# Editing a nanobody against a YcfA-like protein

Target, a YcfA-like protein from Marine Group I: MKIKDYPELSWKQIQQVLENKGYVEIQMNEKCYIHLQKDKKNVRIIKVEKVPRLFLQHIINETRIPIEAFVNAK

Starting nanobody binder, numbered sequentially along the chain: EVQLVESGGGQVETGGSLRLSCQASGSTSSVKIYAWFRQRPGKEREFVATIDASTGYTTYGSSVKGRFTISRDNAKSTVYLQMNSLKPEDTAVYYCYALWRSSGSWGQGTQVTVSS

This is the structural model for those sequences.
């Protein structure tokens, strides 16, 4: 799938997808990010209303969550 | 750690051009993506442009596509934002950002003011 076909989601939409897959928000002293954790895997999501497609690709690579979960969150 | 310092901001008339620079230092080989963000008056921070550090693939926010170009010079560890056809709504603090293995780094920001 080409990067141009990745959705542009808000940080809250991405958070919801990760939470549906068992990630849990953890509190950190970093105001520009939301932090989620599952089984010692840490994911940071930058708090912007349109998260860049390349950042979403990075998150997909780290979590191995299928891109379809993110497409459906739109 | 990766440190970022922006420069090149200033005041310019509508229709004008500016080039922002972002000097990266530290563990720059660990950077996966460089980006520019901006914060317009009264608005939340928004992405402007990204560049993949390994492939050079670029993406742009819809409001700047066709007018702004992100690029990098690997030898100088520098990321650029060429801004053409500037509009008053491009007035913002512009931030360089680097996504690297364990975290992300922000620059301090540089002010761009576009007068009508």
């Amino acid at each position: 799938m080409k990067i141009k076909d990745y959705p542009e989601l808000s940080w809250k939409q991405i958070q919801q997808v990760l939470e549906n897959k068992g990630y849990v928000e953890i509190q950190m002293n970093e105001k520009c990010y939301i932090h989620l954790q599952k089984d010692k895997k840490n994911v940071r999501i930058i708090k912007v209303e349109k998260v860049p497609r390349l950042f979403l690709q990075h998150i997909i690579n780290e979590t191995r969550i299928p891109i379809e979960a993110f497409v459906n969150a739109k | 750690e990766v440190q970022l310092v922006e420069s090149g901001g200033g005041q310019v008339e509508t229709g004008g051009s500016l080039r922002l620079s972002c000097q990266a230092s530290g563990s720059t080989s660990s950077v996966k993506i460089y980006a520019w963000f901006r914060q317009r008056p009264g608005k939340e921070r928004e992405f402007v442009a990204t560049i993949d550090a390994s492939t050079g693939y670029t993406t742009y926010g819809s409001s700047v596509k066709g007018r702004f170009t992100i690029s990098r010079d690997n030898a100088k560890s520098t990321v650029y934002l060429q801004m053409n056809s500037l509009k008053p709504e491009d007035t913002a603090v512009y931030y360089c950002y680097a996504l690297w293995r364990s975290s992300g780094s922000w620059g301090q920001g540089t002010q761009v003011t576009v007068s009508s």

All structures and binding effects here are computed predictions, untested by experiment.

## T50E

The binder's Thr50, in CDR2, rests against target Pro52. Is the T50E mutant predicted to be less sticky toward the target?

Result: No, stickier, and it becomes the best design so far. Glu50 keeps that contact, reaches target Leu54 and hydrogen-bonds to the backbone of target Arg53 and Leu54. Its carboxylate probably suits the exposed NH groups where a helix begins.

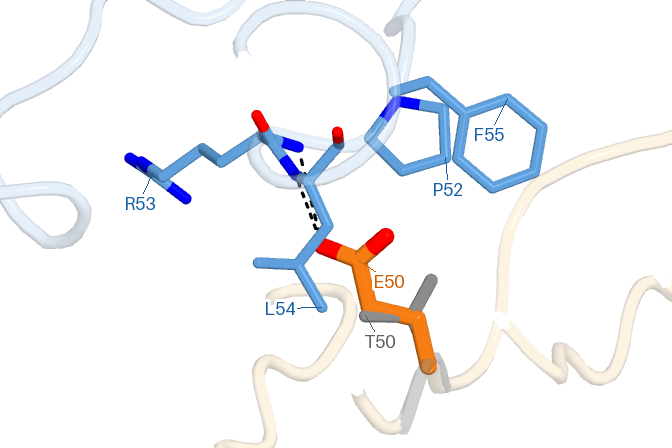
T50E near target Pro52, Arg53, Leu54 and Phe55, with the old side chain gray, the new one orange and the target blue. The close-ups each come from a single predicted structure, whose polar contacts are dashed; the discussion ignores those that don't recur across predictions.

## A35L+E50Y+Y57E+S105L

Binder Ala35 touches target Phe55, Glu50 holds the target backbone, Tyr57 meets target Ile3, and Ser105 has no lasting partner. How does this mutant fare in prediction against the best design so far?

Result: Far worse, with no reliable pose. Losing the carboxylate at 50 or crowding target Phe55 could be responsible.

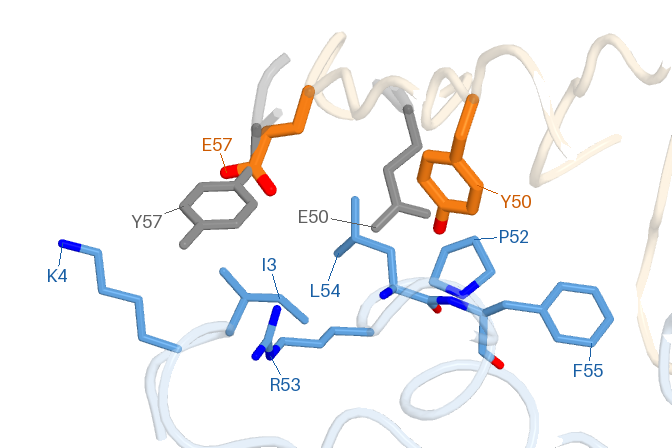
E50Y and Y57E near target Ile3 and Pro52 through Phe55.

## G104T

Binder Gly104, in CDR3, grazes target Tyr33 and Arg44. Is predicted binding lower or higher after G104T?

Result: Much lower. Thr104 also only grazes them, while binder Tyr97 loses its hold on target Tyr33, despite a new salt bridge from binder Lys32 to target Glu62. Threonine may interfere with Tyr97.

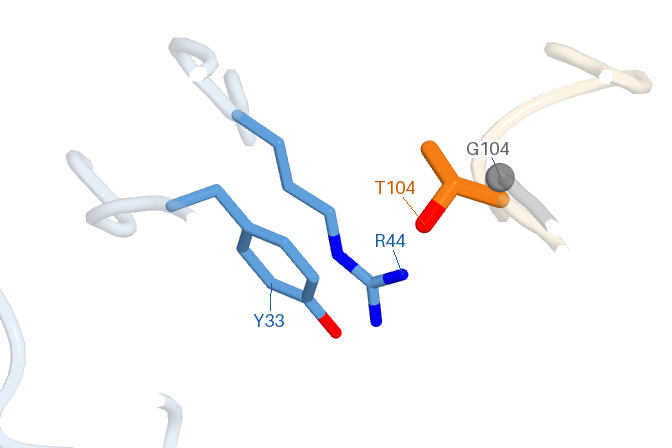
G104T beside target Tyr33 and Arg44.

## Y97R

Binder Tyr97, in CDR3, hydrogen-bonds to target Tyr33 and lies against it, Ile46 and Phe55. Does Y97R make the binder less sticky in the model?

Result: Yes, far less, and no dependable pose emerges. A long, charged side chain probably fits this largely nonpolar patch poorly.

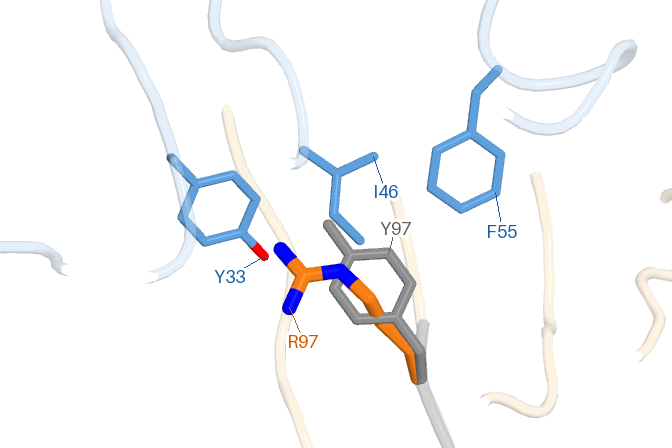
Y97R overlaid on the earlier pose, with target Tyr33, Ile46 and Phe55.

## Y97H

The same Tyr97, among target Tyr33, Ile46 and Phe55, becomes histidine. How is this mutant expected to fare?

Result: Better, so the edit is kept. His97 retains the bond to target Tyr33 and the contact with Phe55, and binder Trp106 now also bonds to Tyr33. The smaller ring may give its neighbors room to settle.

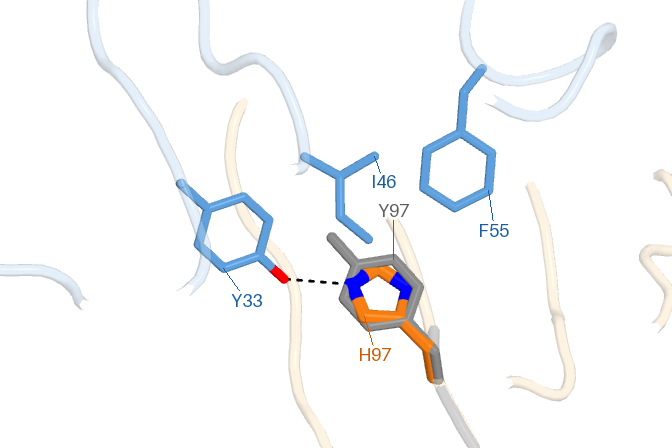
Y97H among target Tyr33, Ile46 and Phe55.

## E50N+Y57H+L99P+G104S

Binder Glu50 holds the target backbone, Tyr57 and Leu99 meet target Ile3 and His58 respectively, and Gly104 brushes target Tyr33 and Arg44. Does modeled binding fall or rise?

Result: It falls sharply, and the binder shifts. Pro99 reaches target Phe55, but binder Ile33 and Ala35 leave it, and His57 and Ser104 lack stable partners. Asn50 loses the backbone bonds, a plausible contributor.

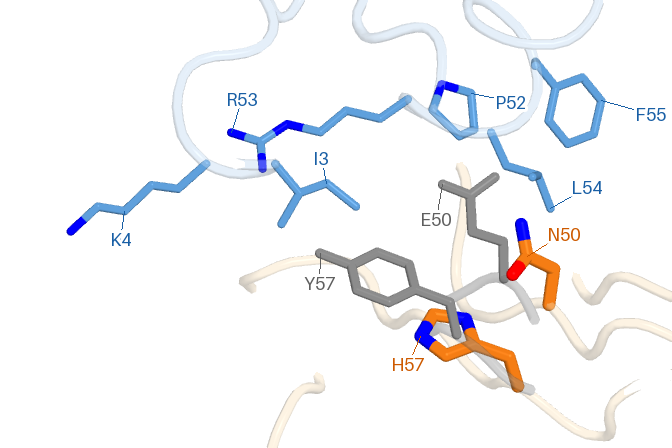
E50N and Y57H near target Ile3 and Pro52 through Phe55.

## D52S+R101E+S102D+G104T

Binder Asp52 skims target Leu54, and Gly104 skims target Tyr33 and Arg44. The backbones of binder Arg101 and Ser102 bond to target His58 and Arg44 respectively. Is this mutant predicted to be less sticky?

Result: No, stickier, and all four edits carry forward. Thr104 hydrogen-bonds to target Glu30 and nestles against Tyr33. Ser52 and Asp102 keep the old contacts, while Glu101 only brushes target Arg44. His97 may accommodate threonine where Tyr97 did not, but no single edit can be credited.

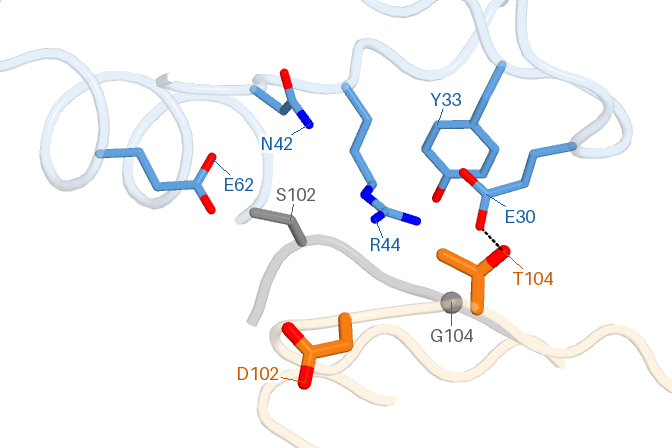
G104T and S102D near target Glu30, Tyr33 and Arg44.

## D102S

Binder Asp102 bonds through its backbone to target Arg44. How does restoring serine compare in prediction with the best design so far?

Result: About equally, and Asp102 stays. Serine makes the same backbone bond, suggesting that the charge adds little.

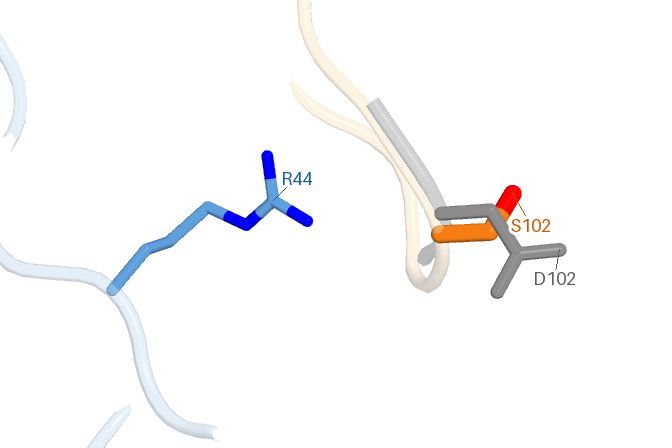
D102S beside target Arg44.

## I33D+S52F+T59S+T104V

Binder Ile33 sits on target Leu54 and Phe55, and Thr104 bonds to target Glu30. Binder Ser52 and Thr59 graze target Leu54 and Arg53 respectively. Is expected binding lower or higher?

Result: Much lower, without a credible pose. Aspartate brings charge to a nonpolar surface and valine lacks threonine's hydroxyl, and either could hurt.

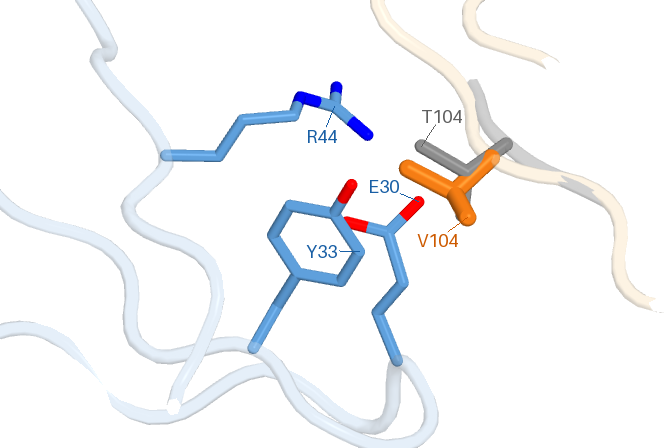
T104V overlaid on the earlier pose, with target Glu30, Tyr33 and Arg44.

## E50T+H97Y+E101R+T104S

Binder Glu50, His97 and Thr104 bond respectively to the target's backbone, Tyr33 and Glu30, while Glu101 brushes target Arg44. Does the modeled binder become less sticky?

Result: Yes, far less. Thr50, Tyr97 and Ser104 make none of those bonds. Arg101 gains a salt bridge to target Glu62 and a backbone bond to His58, apparently too little to compensate.

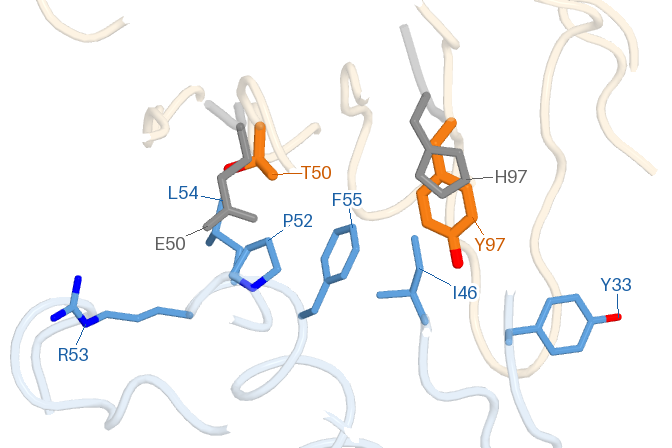
E50T and H97Y near target Tyr33, Ile46 and Pro52 through Phe55.

## T59A+H97T+L99F+T104S

Binder Thr59 grazes target Arg53, His97 and Thr104 bond to target Tyr33 and Glu30, and Leu99 lies on target Phe55 and His58. How does this mutant fare in the model?

Result: Worse. Phe99 spreads onto target Tyr33 and Arg44, and Ser104 bonds to Tyr33 instead of Glu30, but Thr97 and Ala59 touch little or nothing. The added packing seems not to replace the original hydrogen bonds.

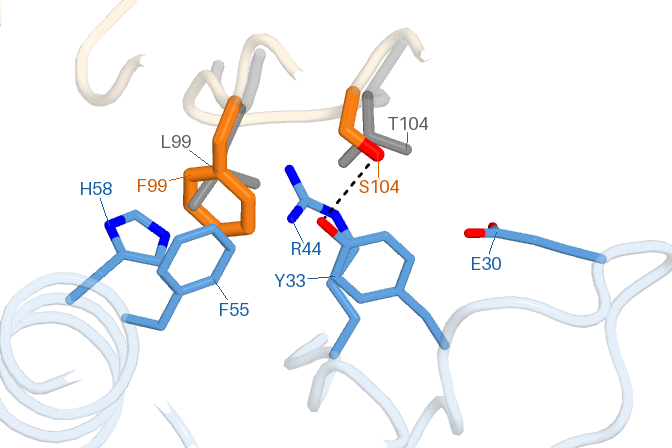
L99F and T104S near target Glu30, Tyr33, Arg44, Phe55 and His58.

## S52T

Binder Ser52, in CDR2, lightly touches target Leu54. Is predicted binding lower or higher after S52T?

Result: Neither, it is essentially the same, and Ser52 stays. Thr52 and binder Tyr57 both settle against target Leu54, but extra contact here apparently matters little.

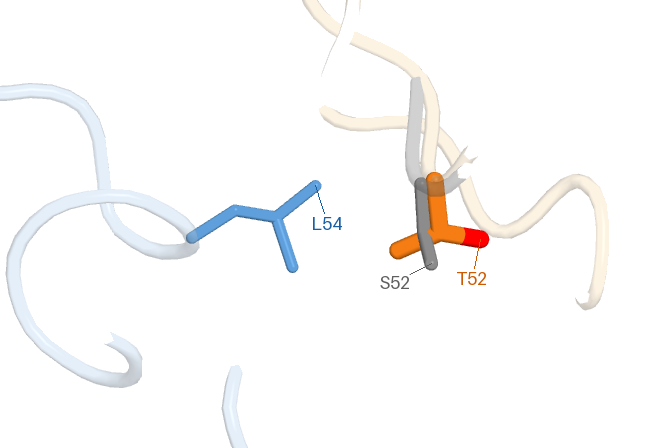
S52T beside target Leu54.

## E50F+S52T+Y57F+S103N

Binder Glu50 holds the target backbone, Ser52 skims target Leu54, Tyr57 meets target Ile3, and Ser103 brushes target Glu30 and Arg44. Is this mutant expected to be less sticky?

Result: Yes, far less, and its pose is uncertain. S52T is harmless alone, and the likeliest suspect is Phe50, which cannot replace glutamate's hydrogen bonds.

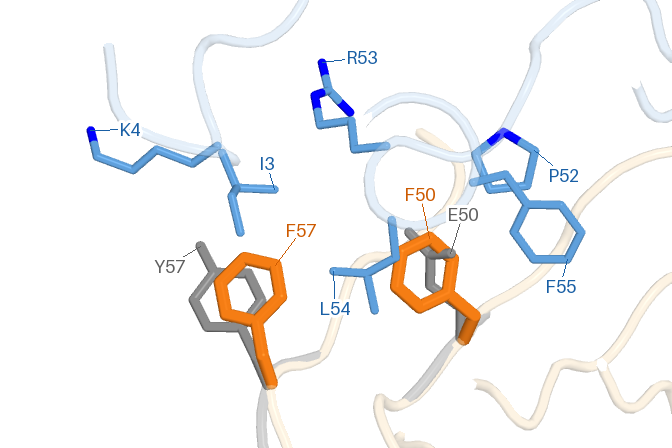
E50F and Y57F overlaid on the earlier pose, near target Ile3 and Pro52 through Phe55.

## K32I+A35Y+S52F+Y57R

Binder Lys32 and Ala35, in CDR1, touch target His58 and Phe55 respectively. Binder Ser52 skims target Leu54, and Tyr57 meets target Ile3. How does the mutant fare in prediction?

Result: Far worse, with no trustworthy pose. Large rings replacing small side chains may crowd the target helix, though the cause is not isolated.

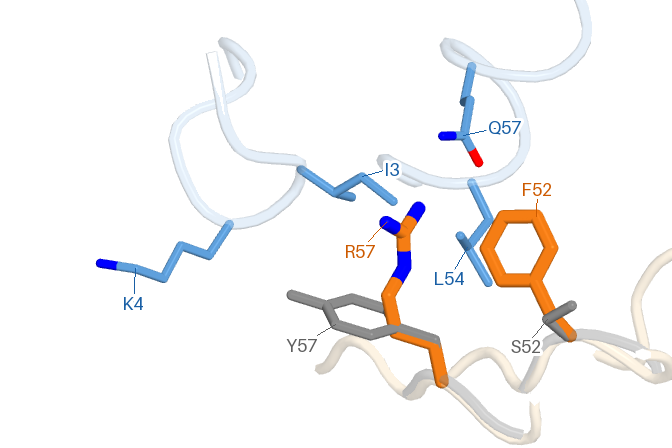
Y57R and S52F overlaid on the earlier pose, with target Ile3, Lys4, Leu54 and Gln57.

## K32P+I33F+I51M+Y57R

Binder Lys32 touches target His58, Ile33 covers target Leu54 and Phe55, Ile51 grazes Leu54, and Tyr57 meets target Ile3. Is modeled binding lower or higher?

Result: Much lower, and the binder moves. Pro32 and Met51 lose touch, Arg57 makes only glancing contact, and Phe33 keeps only target Leu54. Binder Ala35 and Phe37 also leave target Phe55, which probably costs more than new contacts elsewhere repay.

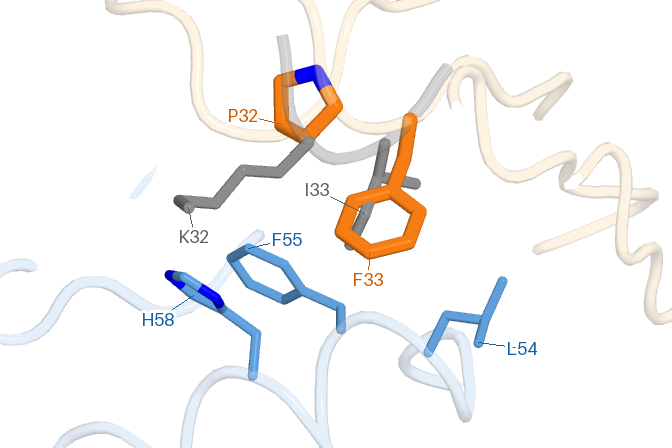
I33F and K32P near target Leu54, Phe55 and His58.

## I33N+I51L+Y57R+E101R

Binder Ile33 covers target Leu54 and Phe55, Tyr57 meets target Ile3, and Ile51 and Glu101 brush target Leu54 and Arg44 respectively. Is the binder predicted to become less sticky?

Result: Yes, far less. Asn33 keeps only target Leu54, and the other new residues touch lightly. Binder Ala35 and Phe37 again lose target Phe55, suggesting that covering this ring matters.

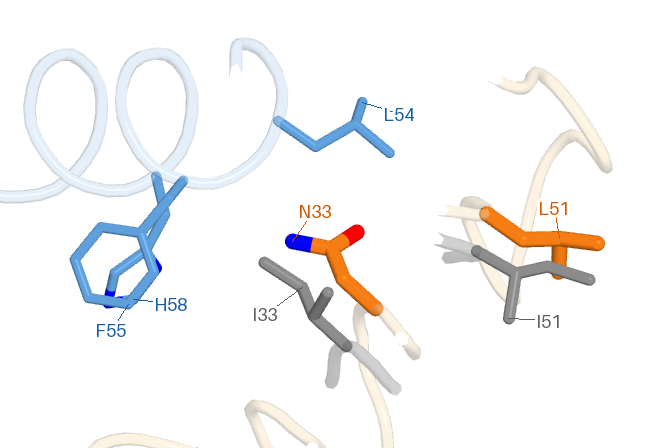
I33N and I51L near target Leu54, Phe55 and His58.

## T104M

Binder Thr104 bonds to target Glu30 and rests against Tyr33. How is T104M expected to fare against the best design so far?

Result: Worse. Met104 contacts target Tyr33, Arg44, Ile46 and Phe55, but the Glu30 bonds vanish, as does binder His97's bond to Tyr33. The long side chain seems to intrude on its neighbors' contacts.

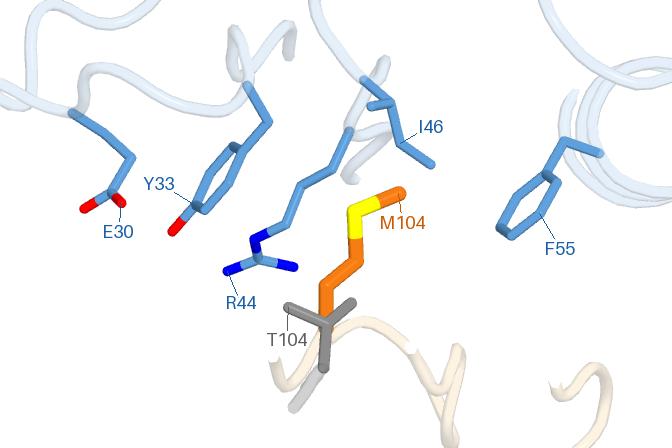
T104M among target Glu30, Tyr33, Arg44, Ile46 and Phe55.

## H97Y

Binder His97 bonds to target Tyr33 and lies against it and Phe55. Is predicted binding lower or higher with tyrosine restored?

Result: Much lower. Tyr97 only grazes both, and binder Ile33, Ala35 and Phe37 lose target Phe55. Together with the lone G104T mutant, this suggests that Tyr97 and Thr104 fit together poorly.

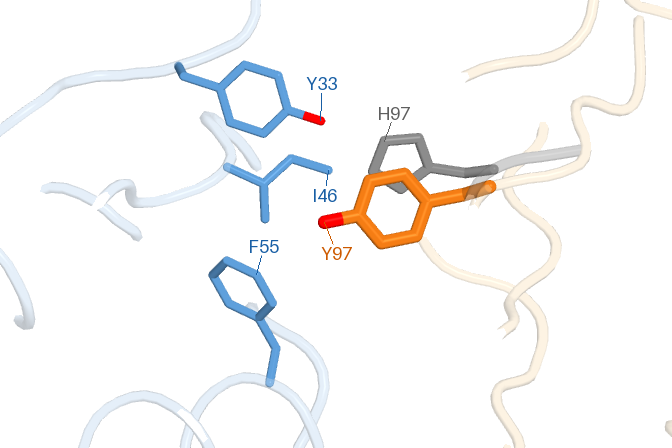
H97Y among target Tyr33, Ile46 and Phe55.

## Y57L

Binder Tyr57, in CDR2, rests on target Ile3. Does Y57L make the modeled binder less sticky?

Result: No, about equally sticky, and Tyr57 stays. Leu57 touches target Ile3 and Leu54, while binder Lys32 leaves target His58. Nonpolar contact appears sufficient here without a ring.

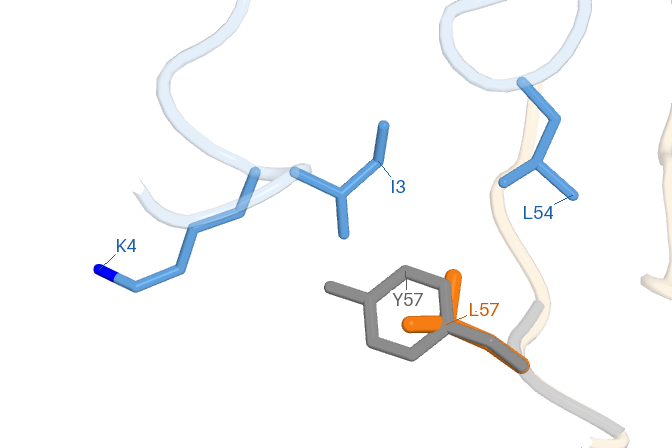
Y57L near target Ile3, Lys4 and Leu54.

## The final design

The best design overall carries T50E+D52S+Y97H+R101E+S102D+G104T. It has a confidently modeled interface and is predicted to bind far better than the starting nanobody.

Final sequence: EVQLVESGGGQVETGGSLRLSCQASGSTSSVKIYAWFRQRPGKEREFVAEISASTGYTTYGSSVKGRFTISRDNAKSTVYLQMNSLKPEDTAVYYCHALWEDSTSWGQGTQVTVSS

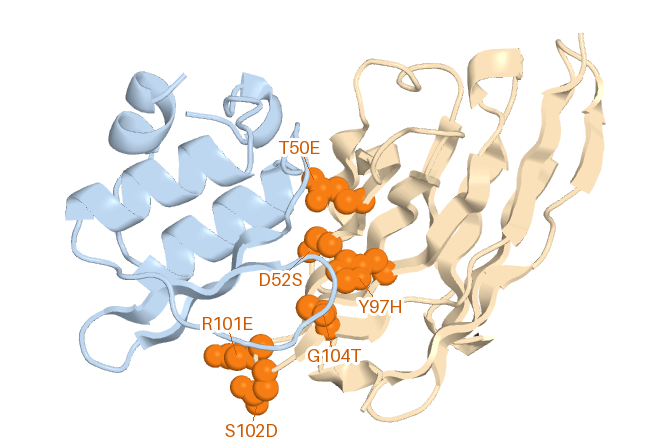
The final complex, with the target pale blue, the binder pale orange and the changed side chains as orange spheres.

## What this target wants

The predictions favor a nonpolar cover over target Phe55, supplied by binder Ile33, Ala35, Phe37 and Leu99, with framework Phe47 on target Pro52 and Trp106 on target Cys32 and Ile46. Around it they favor well-placed hydrogen bonds: binder Glu50 to the backbone of target Arg53 and Leu54, the compact His97 to target Tyr33, and, alongside histidine, Thr104 to target Glu30. Binder positions 52, 57 and 102 tolerate threonine, leucine and serine respectively.

The models argue against arginine at binder position 97, methionine at 104, and pairing Tyr97 with Thr104. Replacing Glu50 or Ile33 and enlarging Ala35 also look unfavorable, though those edits occur only in combination with others.